The target was melanoma-associated antigen 10-like, from Laurasiatheria: MVFDPPEEGSAAPGALSAPQGSQSAETSPSVGAADILGQPEPPGLSGPGEEGDEEPLLEGSFRMKTAALVMFLLLKYRTKQPTSKSEMLEVFTAEHQDDFPAILSQASMWLRLVFGLDVIEVDPSEHSYILNPILGLTWDGMLSDQWGLPKTGLLGLVLGLILLQDGCVPEEEVWEALGVIGVYDGQEHIVYGEPRDLLSNVWVQEGYLECRQVAGSDPARNEFLWGPRASEETSKLQVMIYMLQVGSNNLGSSLVL

The starting design was a 63-residue minibinder: MSLREILGESADELADLFEAIDQIKELGGDDATPEERYRLFLERLDEEEREARRGSRRRRRRR

The two are predicted to dock like this:
């Protein structure tokens, strides 16, 4: 199946109240995420017994159940409904409920990286959770497609790249970096639609990015900067924390920076 | 440390997520809601998991 531009979604009321979630979400999901990423080699044994090398079948099921949980949570985000541990456990068969902490932790990391969302426990006594934008951004792109998948994880990465380059990043370096996660100029993405349109048109029009021509460049080359809306809604600190959070998935096994 | 070094493993891990999104968008008829499509997806996953466990139990070595 090929996905064209982002499908229209229902209204995207992603502007949930308090963004306090950026700090609390780090605590809960990161515990499980480190376990997932730090597990000794996904070759794969869920059991330390080592007698069956067939655990790759269960490994694939684990990752697909993680994806299923992500989609469940995105459906709740779309309708502005909280969820509970009991509801999330319904995504799994009884045999997988012991995997729930690891699966939630992995799902939380994917939600951060791809969609820019935190899973926040808002009522510990009822185990109630919501999804909240990490960066405090009030646009999430859900109105721009029929399914309404949030696109702010990609925006967060671009804002972070700009910061890492002292406030200005050449367009070609943005595309090189985004290629690492399968986002390419001129190629439709299942979540992000036309990435070039997002970067050069949509996010510029929304005020999150500025795109300008490098003075004297021939052929013309563009560079990206933070737009005023990004500076107004989020901060350099929040974006740097976001970059560290998404990077910790890979750095959990090796802490050399 | 480049973004490539930070994110490289994440791209491979995301393939299952993107495949799941693709499968869900294909499920149901043209009029199916996202929730109906998701439910069908879960049913498919549960069936595949049951078949995988059955196959694993039958191939489980006593050899």

The site was largely helical. Target Met64, Ala68, Met71, Phe72 and Leu75 formed a nonpolar stretch, with charged Arg63, Lys65 and Glu95 nearby. A second patch ran from target Trp110 and Val114 to a loop carrying His189, Ile190 and Val191. The binder laid its three helices across this surface. All structures were computed, and the binding outcomes were predicted from their interfaces rather than measured. Each round mutated the baseline, the best binder so far.

Round 1 introduced D16R, L17A and F18T, and predicted binding was essentially unchanged. Binder position 16 traded a salt bridge with target Arg63 for a like-charge encounter. The smaller residues at 17 and 18, also in helix 2, gave up most of their packing, keeping target Trp110 and Ile190 respectively. The binder shifted and its Ser10 gained a hydrogen bond to the backbone of target Val246, which may have offset some losses. The starting design remained the baseline.

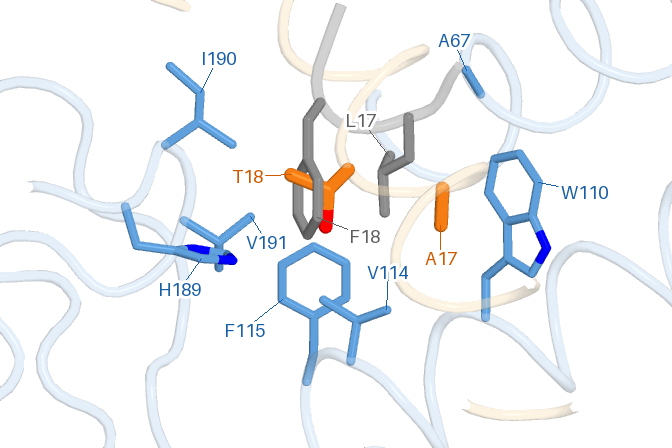
F18T and L17A near target Trp110, Val114 and Ile190, with old side chains in gray, new ones in orange and target residues in blue. Each close-up shows one of several predicted models, with close polar atoms joined by dashes; the description keeps to bonds found in a majority of the models.

In round 2, A20Y, Q23Y and Y38M left predicted affinity about the same, and were not kept. In helix 3, binder Met38 still packed against target Ala68, Met71 and Leu75, but lacked the tyrosine's contact with Phe72 and hydrogen bond to the Ala68 backbone. Binder Tyr20 filled out against target Arg63, Met64 and Ala67, perhaps compensating, while Tyr23 found no stable partner.

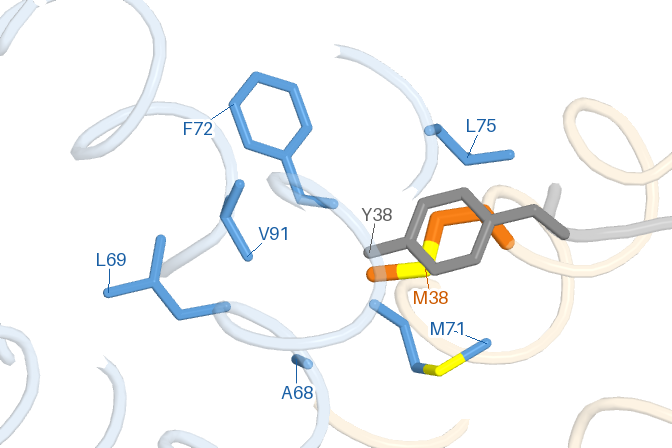
Y38M beside target Ala68, Met71, Phe72 and Leu75.

Round 3 combined A20E, I21G and D22W. Predicted affinity was far lower, and the binder could not be placed with confidence. Its Ile21 had rested against target Met71, Leu149 and Ile190. Glycine removes that side chain and tends to destabilize helices, a plausible cause, though there were no reliable new contacts to confirm it. The mutations were discarded.

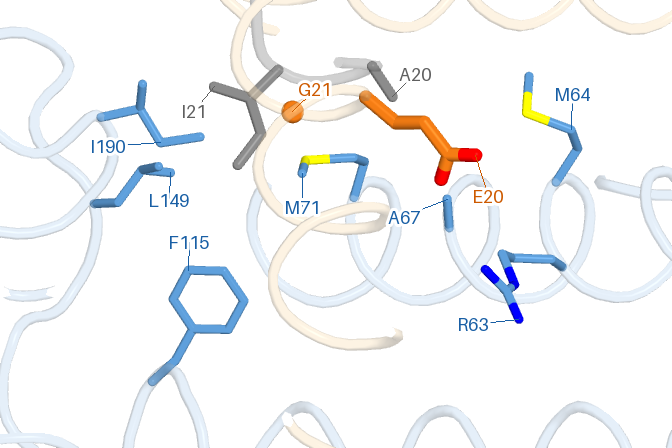
I21G and A20E with target Met64, Ala67, Met71, Leu149 and Ile190.

With E26Q, D46E and R54T in round 4, predicted binding stayed level, and so the baseline stood. Binder positions 26 and 54 had no lasting target contact before or after. Glu46 lost the salt bridge that binder Asp46 had made to target Lys65, suggesting that this pair was dispensable, at least while binder Glu49 also paired with that lysine.

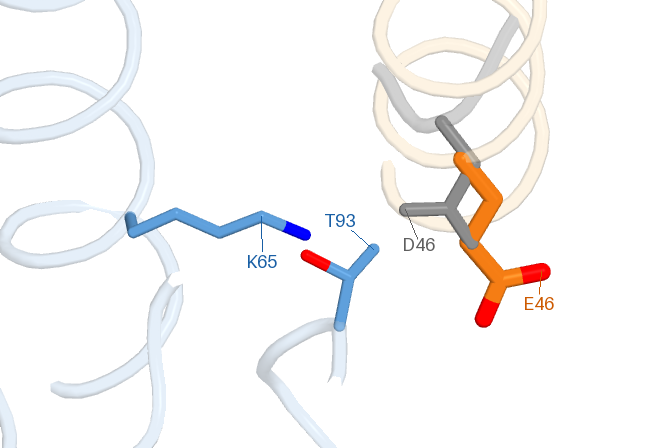
D46E near target Lys65 and Thr93.

Round 5 tested D16E, E35A and L42I, which were predicted to weaken binding and were dropped. Binder Glu16 retained the salt bridge to target Arg63 but left Met64. Binder Ala35 only grazed target Leu75, where glutamate had packed, while Ile42 settled against target Val91. As the binder moved, its Leu17 lost target Phe115 and its Tyr38 lost the backbone hydrogen bond. Several small losses may have added up.

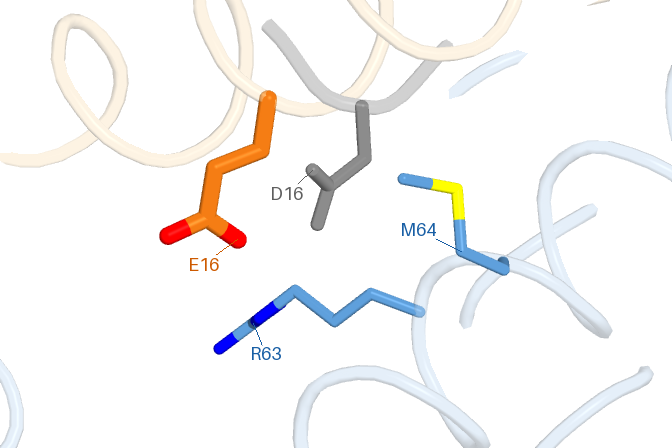
D16E beside target Arg63 and Met64.

Round 6 placed methionine at three positions, A11M, K25M and L45M, and predicted affinity was lower. Each gained packing: binder Met11 against target Ile181, Met25 against target Leu149, and Met45 against target Ala68 as well as Met64. Binder Leu14 did lose target Val114, but the contacts offered no clear explanation. The baseline was retained.

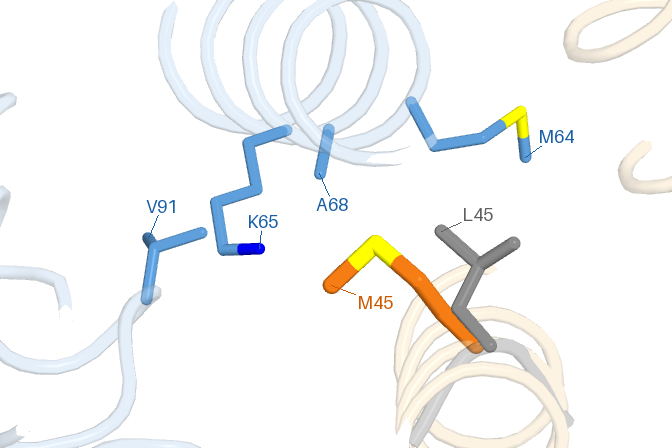
L45M near target Met64, Lys65 and Ala68, with the old binder superimposed on the new pose.

In round 7, L14V, E19W and I24A improved predicted binding. Binder Val14 kept the leucine's contacts with target Trp110, Leu113 and Val114 and added Ile181. Binder Trp19 packed against target Met64, where glutamate had made no regular contact, and Ala24 still reached target Met71. Smaller side chains may have let helix 2 seat differently while the indole covered a nonpolar neighbor, but no mutation could be credited alone. All three entered the baseline.

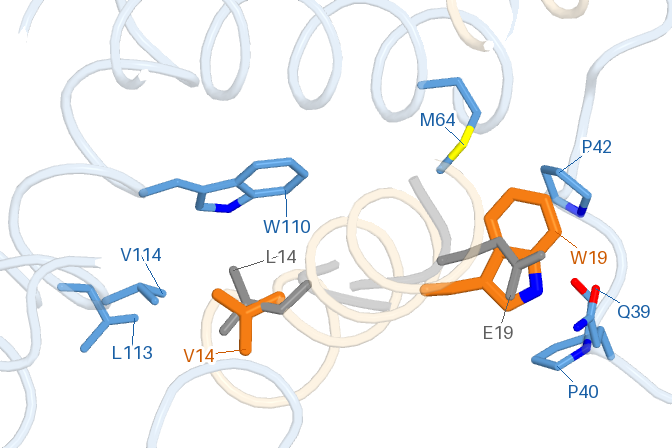
L14V and E19W with target Met64, Trp110, Leu113 and Val114.

Round 8 made D16E, F18K and R57V, and predicted binding was sharply reduced. Binder Phe18 had nestled among target Val114, His189, Ile190 and Val191, whereas lysine touched only Ile190. Since threonine had been tolerated in round 1, a charge in this mostly nonpolar pocket may have mattered more than the lost ring. Binder Glu16 also failed to form the salt bridge to target Arg63, and position 57 stayed out of contact. None was kept.

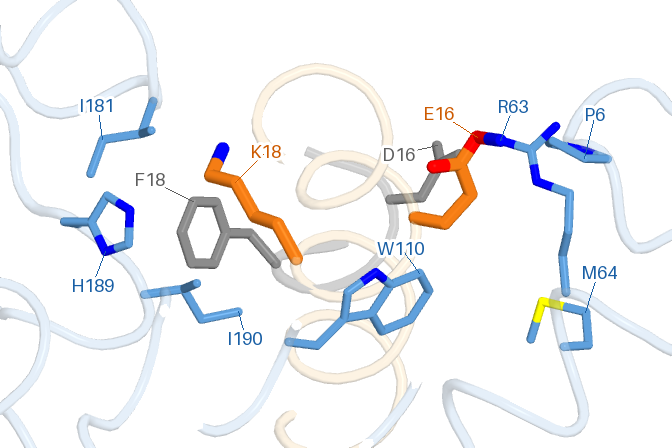
F18K and D16E with target Arg63, Met64, His189 and Ile190.

G8W, A11Y and Q23S followed in round 9 and lowered predicted affinity. Binder Trp8 reached target Val180, and Tyr11 packed against target Leu113 and Ile181, hydrogen bonding to the Leu113 backbone and to Tyr192. Binder Ser23 made no stable contact. However, binder Leu3 lost target Ala177, and Leu7 exchanged target Leu113 and Val246 for Leu157. The added bulk may have displaced helix 1, and the set was dropped.

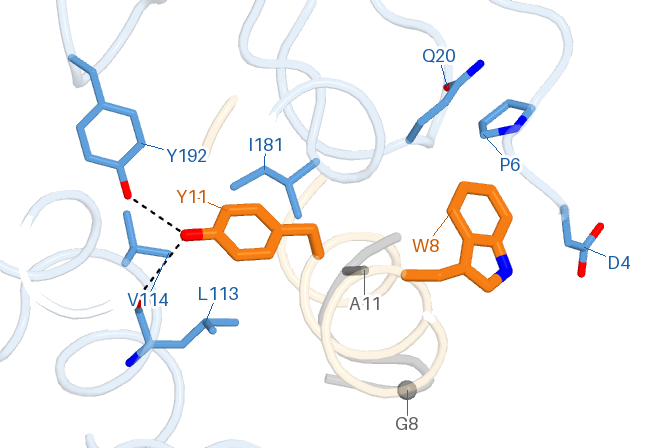
A11Y and G8W near target Leu113, Val114, Ile181 and Tyr192.

Round 10 brought F18Y, I21L and D46M, which were predicted to weaken binding. Binder Tyr18 kept the pocket contacts and added a hydrogen bond to the backbone of target Ile181, but binder Val14 lost its contact with that residue. Binder Leu21 no longer reached target Trp147, and Met46 could not pair with target Lys65. The new hydrogen bond apparently did not repay these losses, and the baseline held.

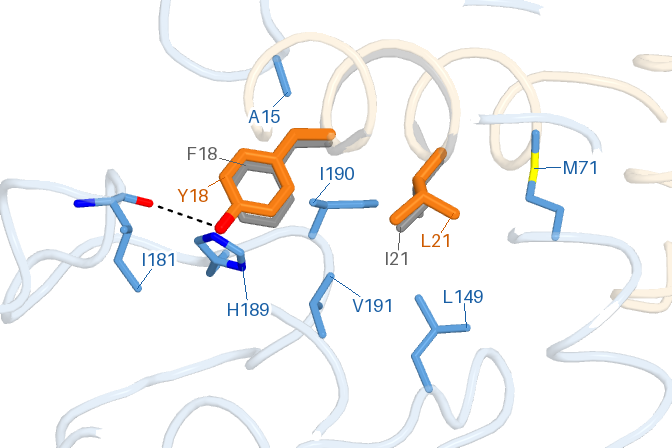
F18Y and I21L with target Met71, Leu149, Ile181 and Ile190, the old binder overlaid on the new pose.

In round 11, I6M, Y38D and R53E gave a much lower predicted affinity. Binder Met6 packed against target Met243 just as isoleucine had. Binder Asp38 found a salt bridge to target Arg78 but abandoned Ala68, Met71, Phe72 and Leu75. Binder Glu53 faced target Glu95 with a like charge, where arginine had formed a salt bridge. Lost packing and repulsion probably both contributed, and the mutations were rejected.

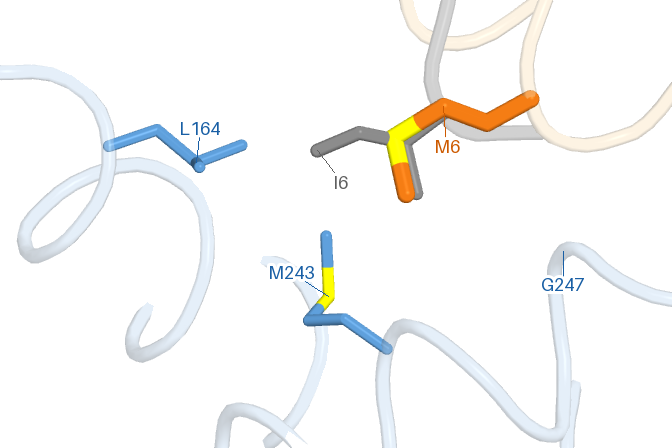
I6M near target Leu164, Met243 and Gly247.

Round 12 combined F18Y, E49L and R57H, and predicted binding was greatly reduced. Binder Tyr18 filled the same pocket as phenylalanine, this time without the extra hydrogen bond, and His57 stayed clear of the target. Binder Leu49 packed against target Ser61 but forfeited the glutamate's salt bridge to Lys65 and hydrogen bond to His96. A nonpolar side chain seemed poorly matched to these polar partners. The baseline was unaltered.

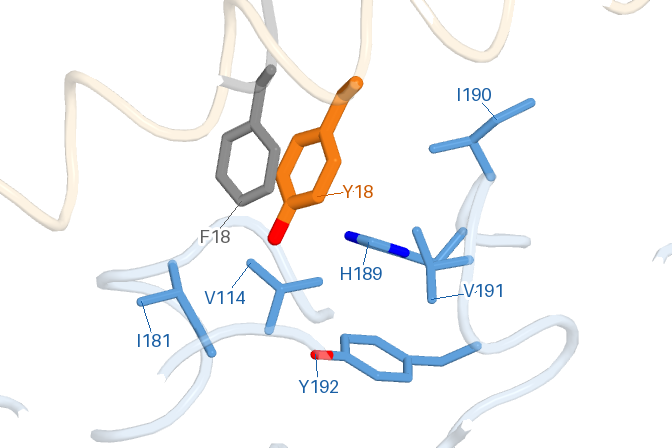
F18Y among target Val114, His189, Ile190 and Val191.

The round 13 mutations, R37V, L45W and E49V, were predicted to weaken binding markedly. Binder Val37 preserved the contact with target Trp147. Binder Trp45, despite its size, kept target Met64 but lost Lys65, and Val49 merely brushed target His96, with no salt bridge. The result again pointed toward binder Glu49, although the tryptophan could have shared the blame. None was carried forward.

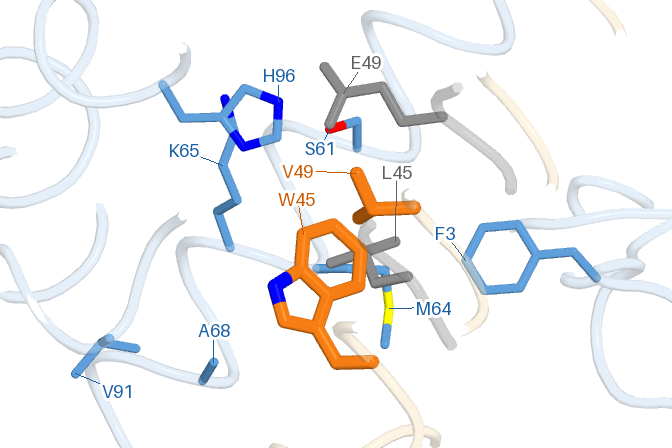
L45W and E49V near target Met64, Lys65 and His96.

Predicted affinity after E13R, Y38R and A52D, in round 14, was lower. Binder Arg13 hydrogen bonded to target Gln106 but gave up the glutamate's salt bridge to Arg63 and packing against Trp110. Binder Arg38 held target Met71 and Phe72 while losing Ala68 and Leu75, and Asp52 scarcely reached the target. Charge of either sign appeared ill suited to the nonpolar surface under position 38. This set was also dropped.

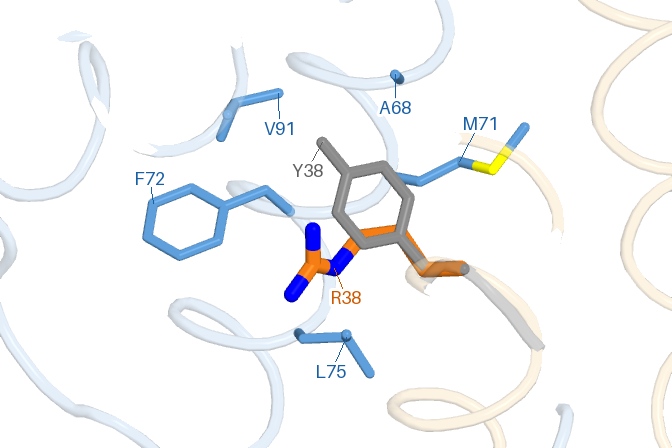
Y38R with target Ala68, Met71, Phe72 and Leu75, the old binder superimposed on the new pose.

Round 15 introduced F18W, E49H and R60N, and predicted affinity was far lower. Binder Trp18 extended its packing to target Tyr192 and hydrogen bonded to the Ile181 backbone, but binder Val14 lost target Trp110 and Val114, perhaps crowded out. Binder His49 made only glancing contacts in place of the salt bridge to target Lys65, and position 60 remained unengaged. The baseline stayed.

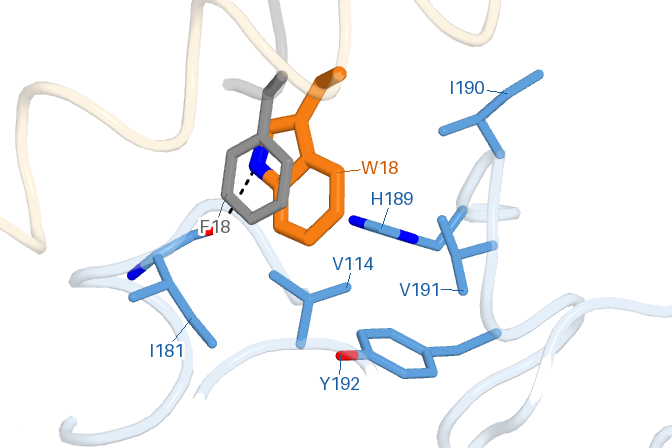
F18W among target Val114, Ile181, Ile190 and Tyr192.

In round 16, R37K, F41W and R44D were predicted to strengthen binding. Binder Lys37 still met target Trp147, Trp41 lay on target Ala68 and Met71 as phenylalanine had, and position 44 remained out of contact. With the shift in pose, binder Lys25 gained a hydrogen bond to the backbone of target Ile190, while binder Glu49 left target His96 but kept Lys65. The larger ring may have covered the nonpolar surface better, though the contacts did not establish why the set helped. It became part of the baseline.

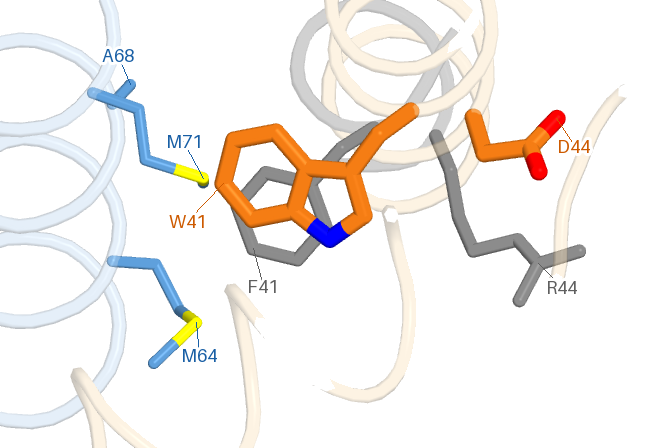
F41W and R44D near target Met64, Ala68 and Met71.

Round 17 tested Y38V, E49D and R53L, and predicted binding was strongly reduced. Binder Val38 kept target Met71 and Leu75 but lost Ala68, its backbone hydrogen bond and Phe72. Binder Asp49 preserved the salt bridge to target Lys65 but not the glutamate's hydrogen bond to Ser61, and position 53 had only slight contacts either way. Binder Leu7 and Ser10 also lost hydrogen bonds to target Asn250. The shorter side chains may have unsettled the whole pose, and they were not adopted.

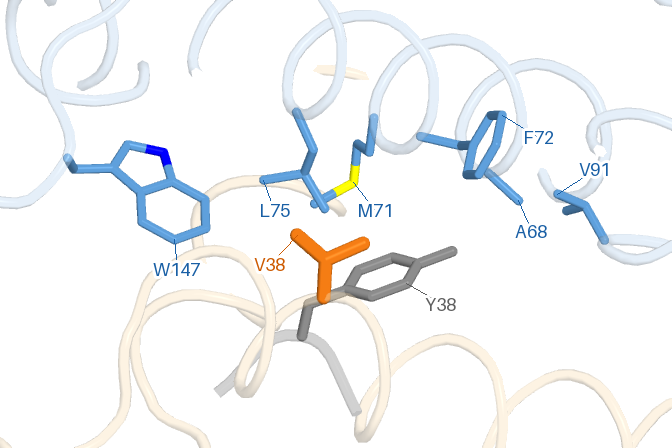
Y38V beside target Ala68, Met71, Phe72 and Leu75.

The best design came from round 16 and carried L14V, E19W, I24A, R37K, F41W and R44D. Its interface was modelled with confidence, and its predicted affinity was far higher than that of the starting design: MSLREILGESADEVADLFWAIDQAKELGGDDATPEEKYRLWLEDLDEEEREARRGSRRRRRRR

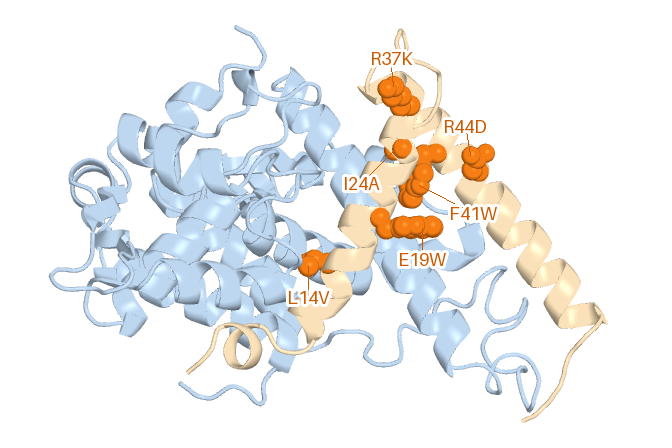
The final complex, with the target in pale blue, the binder in pale orange and side chains that differ from the start as orange spheres.

Because mutations came in groups, preferences at single positions remained inferences. The predictions favored a nonpolar face on binder helix 2, with Val14 and Leu17 against target Trp110, Phe18 in the Val114 and Ile190 pocket, and Trp19 and Ile21 on target Met64 and Met71 respectively. On helix 3 they favored aromatic Tyr38 and Trp41 over target Ala68 and Met71, although methionine was tolerated at 38. At the margins, they favored binder Asp16 facing target Arg63 and especially binder Glu49 facing target Lys65. Every set that replaced Glu49, even with aspartate, had much lower predicted affinity.

The predictions disfavored charged or short side chains at binder position 38, lysine or rings larger than phenylalanine at 18, glycine at 21, extra bulk at 11 or 45, and an acid facing target Glu95. Added contacts were often accompanied by losses elsewhere, so the favored designs extended their packing while preserving the nonpolar core and the salt bridges to target Arg63 and Lys65.